The binder, a nanobody, covers a patch of strands and loops on a CHRD domain-containing protein from Burkholderiales. The strands present threonine and histidine side chains, while the loops offer small alanines and glycines and a hydrophobic leucine-isoleucine pair.

Target sequence: MLTACSGGGALSSNTLTASLNGAQEIPPNASAATANGMATVDMATQVLTATVTSTGMAGTAAHIHNGAPGTNGPVVFPLTETPAGSGRWSTTVTLSGEELHLLQSGNYYFNIHSLIFPNGEIRGQIMARQPTRGGY

Starting nanobody: EVQLQESGGGLVQAGGSLRLSCAASGRGFSIKVAGWFRQAPGKEREFVAEINPSGSRSYYADSVKGRFTISRDNAKNTVYLQMNSLKPEDTAVYYCAAPQSSWSGGIYWGQGTQVTVSS

Numbering is sequential along each chain, not an antibody scheme. Initially, binder Val33, Phe37, Phe47 and Ile107 gather around target Leu115 and Ile116. The binder's CDR2 loop meets target Met57, Ala58, Ala84 and Gly85, and its CDR3 backbone hydrogen-bonds to target His63. All structures and changes in binding here are computed, and none is confirmed by measurement.

## Round 1: Ala97 and Gly105

Following p.Ala97Trp + p.Gly105Ser, the complex is predicted to be far less stable. Beforehand, binder Ala97 grazes target Leu115, and binder Gly105 grazes target His113 and Pro118. The variant cannot be placed reliably, so crowding by tryptophan is only a guess.

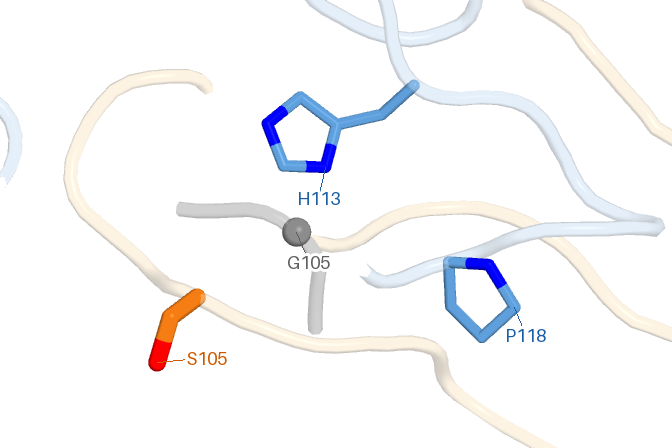
Binder p.Gly105Ser is overlaid on the earlier pose near target His113 and Pro118, with the old residue gray, the new orange and the target blue. Each close-up shows one of several predicted models, with close polar atoms joined by dashes; the text counts only contacts that most of the models share.

## Round 2: Ser104 and Gly105

It seems that p.Ser104Ala + p.Gly105His is roughly inconsequential for predicted binding. Binder His105 packs against target His113 and hydrogen-bonds to it, but binder Trp103 loses its backbone bond to target His63, and position 104 loses its faint contacts. Gain and loss may cancel. The starting design stays.

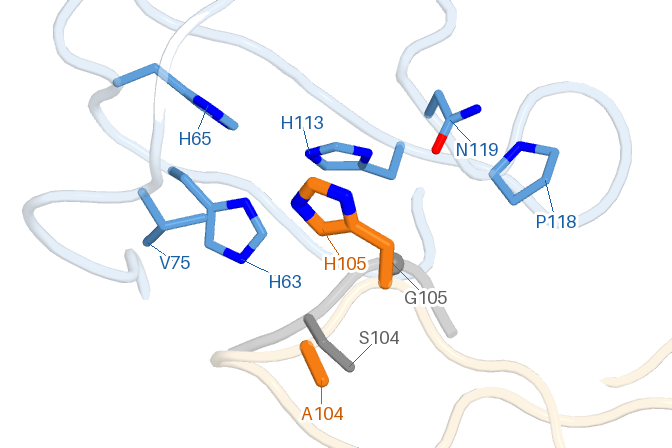
Binder p.Ser104Ala + p.Gly105His appears with target His63, His113 and Pro118.

## Round 3: Asn52 and Gly105

Swapping in p.Asn52Trp + p.Gly105Lys is expected to leave a much weaker binder. Binder Asn52 originally rests on target Gly85, where a large ring may not fit. With no dependable model of the variant, the lysine could equally be responsible.

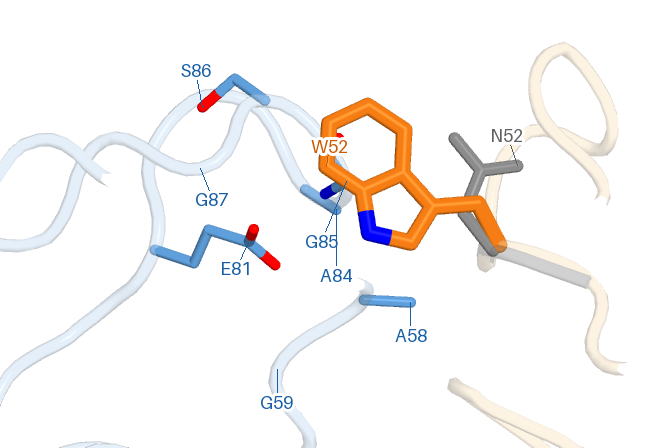
Binder p.Asn52Trp is overlaid on the earlier pose near target Ala58, Ala84 and Gly85.

## Round 4: Ser58 and Ser102

Compared with the best design so far, p.Ser58Thr + p.Ser102Thr is predicted to reduce affinity. Binder Ser58 has no lasting target contact, whereas the Ser102 backbone bonds to target His63. A branched side chain might disturb that geometry, though the new arrangement is uncertain.

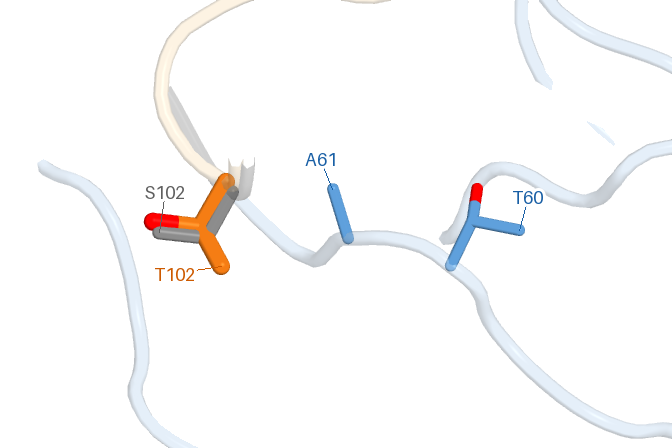
Binder p.Ser102Thr appears with target Thr60 and Ala61.

## Round 5: Arg57 and Gly105

The prediction for p.Arg57Ser + p.Gly105Asp: strongly affinity-reducing. Binder Arg57 only brushes target Gly85 and Ser86, and binder Gly105 is similarly peripheral. These light contacts do not explain the loss, and the variant has no trustworthy placement.

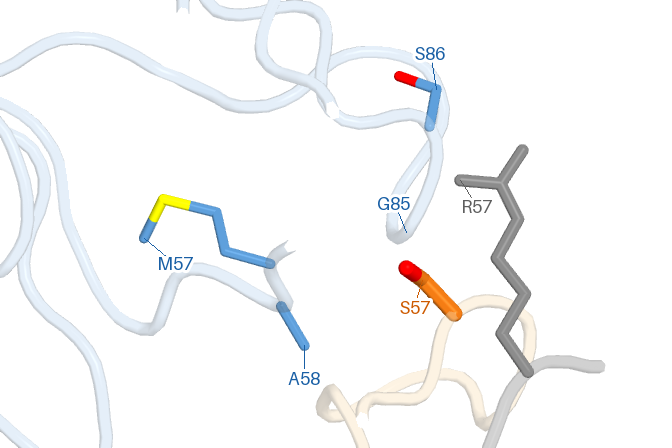
Binder p.Arg57Ser appears with target Met57, Ala58, Gly85 and Ser86.

## Round 6: Gly35 and Ser101

Following p.Gly35Ala + p.Ser101Gln, the modelled complex is less stable. The original binder residues lightly touch target Leu115 and Ala61, respectively. Both replacements add bulk where room may be limited, but their contacts remain unresolved.

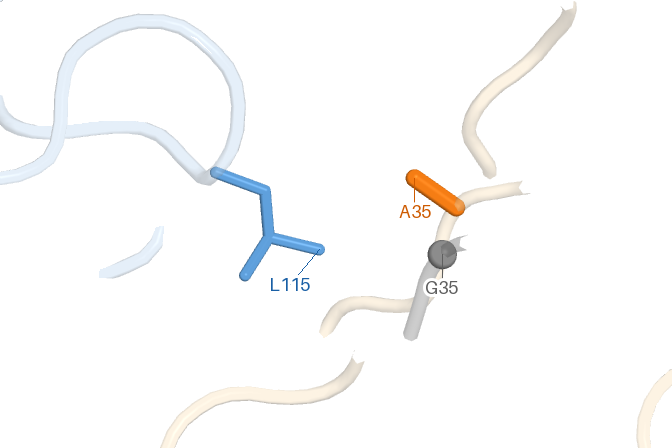
Binder p.Gly35Ala appears with target Leu115.

## Round 7: Val33 and Trp103

Placed in the best design so far, p.Val33Thr + p.Trp103Asp seems very unfavorable to predicted binding. Binder Val33 packs against target Ala58, Thr60 and Leu115, and binder Trp103 against target Val75 and Pro78. Polar replacements plausibly suit these largely nonpolar contacts poorly, although no reliable structure emerges.

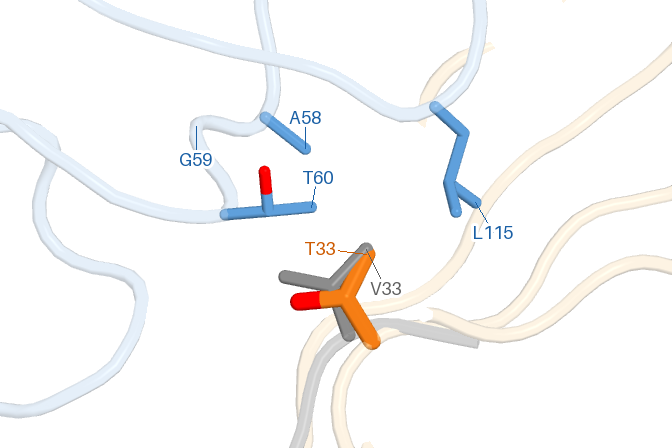
Binder p.Val33Thr appears with target Ala58, Thr60 and Leu115.

## Round 8: Ser54 and Trp103

Swapping in p.Ser54Thr + p.Trp103Ile is expected to give a much stronger binder. Binder Ile103 keeps the backbone bond to target His63 without tryptophan's packing on Val75 and Pro78. Binder position 54, previously free, now brushes target Ala84. A compact hydrophobic residue may seat CDR3 better than tryptophan or aspartate, but neither replacement is tested alone. Both carry forward.

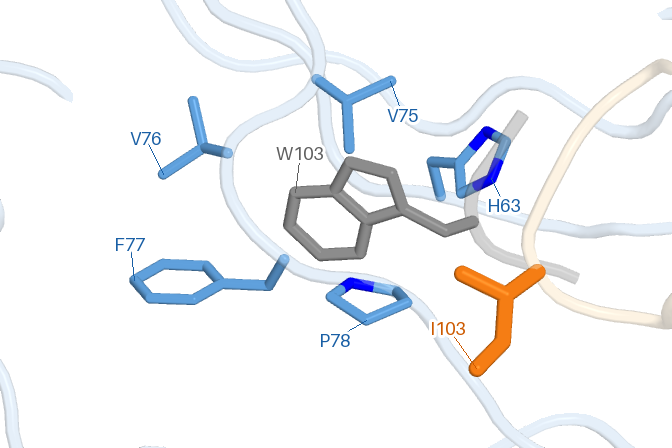
Binder p.Trp103Ile appears with target His63, Val75 and Pro78.

## Round 9: Tyr59 and Ala97

Against this new best design, p.Tyr59Ile + p.Ala97Ile is predicted to reduce affinity sharply. Binder Tyr59 lies across target Gly56, Met57 and Ala58 and hydrogen-bonds to the Met57 backbone. Isoleucine offers neither ring nor hydroxyl, and at binder position 97 it may crowd target Leu115. The variant's placement is too uncertain to check either idea.

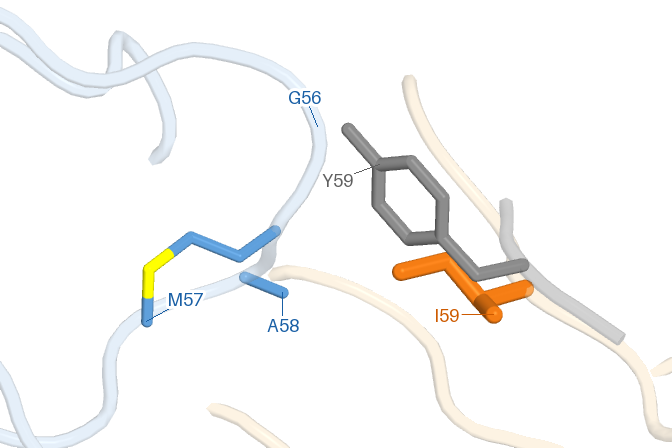
Binder p.Tyr59Ile appears with target Gly56, Met57 and Ala58.

## Round 10: Ser102 and Ile107

The computed verdict on p.Ser102Leu + p.Ile107Met: strongly affinity-reducing. Binder Ser102 now skims target Thr60 and Ala61, while binder Ile107 rests against target Leu115 and Pro118. No convincing complex emerges. Both replacements are hydrophobic, so shape may matter more here than greasiness.

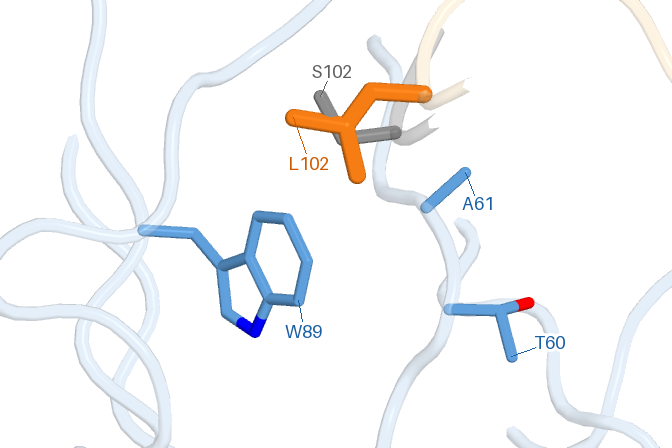
Binder p.Ser102Leu is overlaid on the earlier pose near target Thr60, Ala61 and Trp89.

## Round 11: Tyr59 and Ala97

Following p.Tyr59His + p.Ala97Val, the complex is predicted to be far less stable. Of tyrosine's contacts, binder His59 retains only packing on target Met57. Binder Val97 gains packing on target Leu115 as binder Ile107 loses it, hinting at competition for space. Binder Glu50 leaves target Ala58, and binder Asn52 loses its bond to the target Gly85 backbone. New contact between binder Ile103 and target Pro78 apparently cannot compensate.

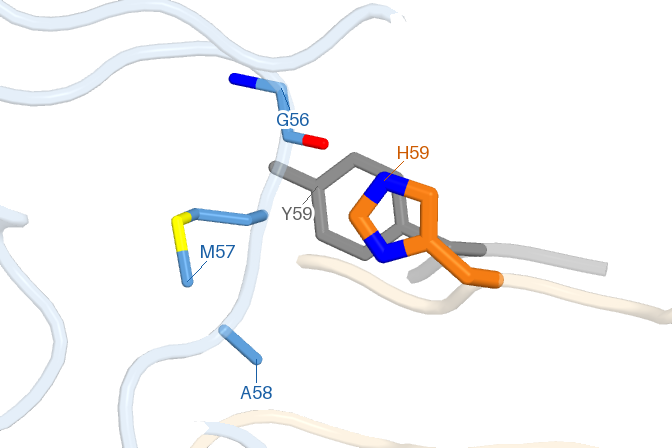
Binder p.Tyr59His appears with target Gly56, Met57 and Ala58.

## Round 12: Pro99 and Ser104

It seems that p.Pro99Ser + p.Ser104Thr is favorable to predicted binding. Binder Ser99 meets target Thr60 as proline does, while position 104 gives up a glancing contact with target Ala61. The new contact lies elsewhere, between binder Ser102 and target Trp89. Removing proline's backbone constraint may let CDR3 resettle, though threonine could also contribute. Both are kept.

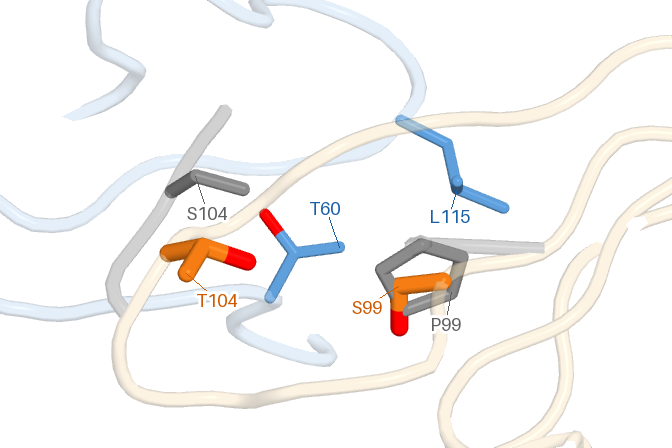
Binder p.Pro99Ser + p.Ser104Thr appears with target Thr60 and Leu115.

## Round 13: Pro53 and Ser102

Swapping in p.Pro53Leu + p.Ser102Tyr is expected to leave a much weaker binder. Binder position 53 shifts from target Gly85 to Ala84. Binder Tyr102 loses serine's contact with target Trp89, and binder Ile103 loses its backbone bond to target His63. The larger side chain may displace CDR3, consistent with the losses in pairs containing Thr102 or Leu102.

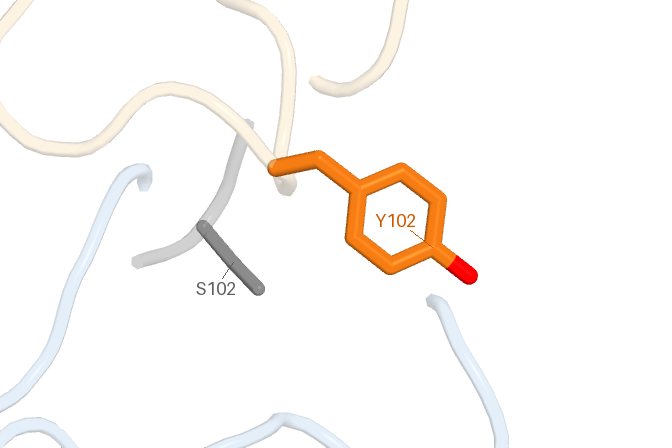
Binder p.Ser102Tyr is shown with the old binder overlaid on the new pose and no target residue near enough to draw.

## Round 14: Lys32 and Arg57

Compared with the best design so far, p.Lys32Arg + p.Arg57Phe is predicted to enhance affinity. Binder position 57 trades a hydrogen bond to the target Ser86 backbone for packing across target Gly56, Met57 and Ala58, a stretch that plausibly suits a flat ring. Binder position 32 newly grazes target Glu81 and Ala84.

Neighbors adjust too. Binder Tyr59 leaves target Gly56 and, with binder Glu50, takes over from Phe37 against target Ile116. Binder Pro53 gains target Ala84, while binder Asn52 stops packing on target Gly85. The two replacements cannot be credited separately, and both carry forward.

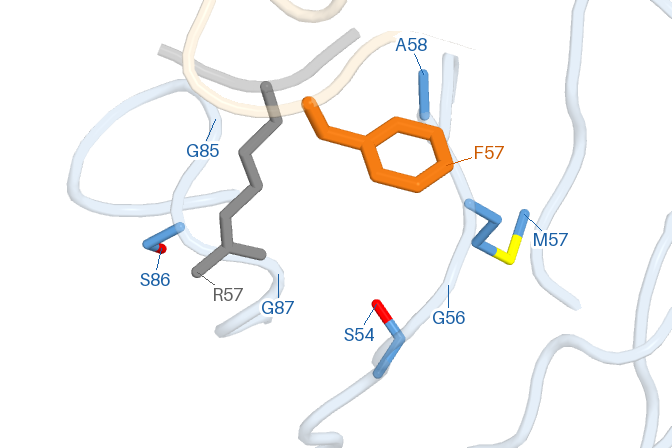
Binder p.Arg57Phe appears with target Gly56, Met57, Ala58 and Ser86.

## Round 15: Phe57 and Ala97

The prediction for p.Phe57Pro + p.Ala97Lys: strongly affinity-reducing. Binder Pro57 merely grazes target Gly85, giving up the ring's broad contact. Binder Glu50 and Tyr59 yield target Ile116 to Phe37, and binder Asn52 trades its hydrogen bond for packing. Binder Lys97 packs against target Leu115 and bonds to its backbone, but the losses seem to dominate.

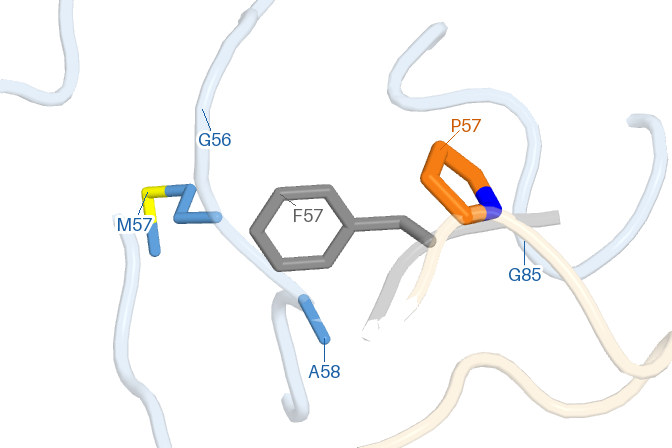
Binder p.Phe57Pro appears with target Gly56, Met57, Ala58 and Gly85.

## What the predictions favor

The best design overall comes from round 14 and is predicted to bind far better than the start. It carries p.Lys32Arg + p.Ser54Thr + p.Arg57Phe + p.Pro99Ser + p.Trp103Ile + p.Ser104Thr.

Final sequence: EVQLQESGGGLVQAGGSLRLSCAASGRGFSIRVAGWFRQAPGKEREFVAEINPTGSFSYYADSVKGRFTISRDNAKNTVYLQMNSLKPEDTAVYYCAASQSSITGGIYWGQGTQVTVSS

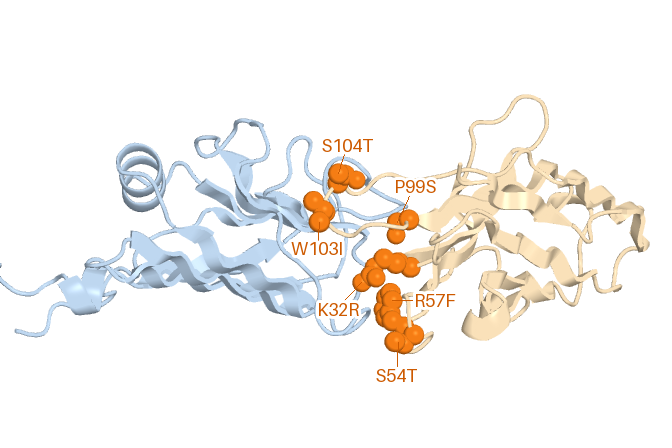
The final complex shows the target in pale blue, the binder in pale orange and the replaced side chains as orange spheres.

The predictions favor mostly hydrophobic cover for target Leu115 and Ile116, supplied by binder Val33, Phe37, Phe47, Tyr59 and Ile107, with Glu50 alongside. In CDR2, they favor an aromatic residue at 57 across target Gly56 to Ala58, with binder Asn52 bonding to the target Gly85 backbone and binder Pro53 packed beside it. In CDR3, they favor small serines at 99 and 102 against target Thr60 and Trp89, and a compact hydrophobic residue at 103 that meets target Pro78 while its backbone bonds to His63.

They disfavor designs that enlarge binder Ala97 or Ser102, replace Tyr59 or Phe57, or make positions 33 and 103 polar, and no pair altering Gly105 brings a gain. Because every replacement is tested with a partner, these single-position preferences remain inferences.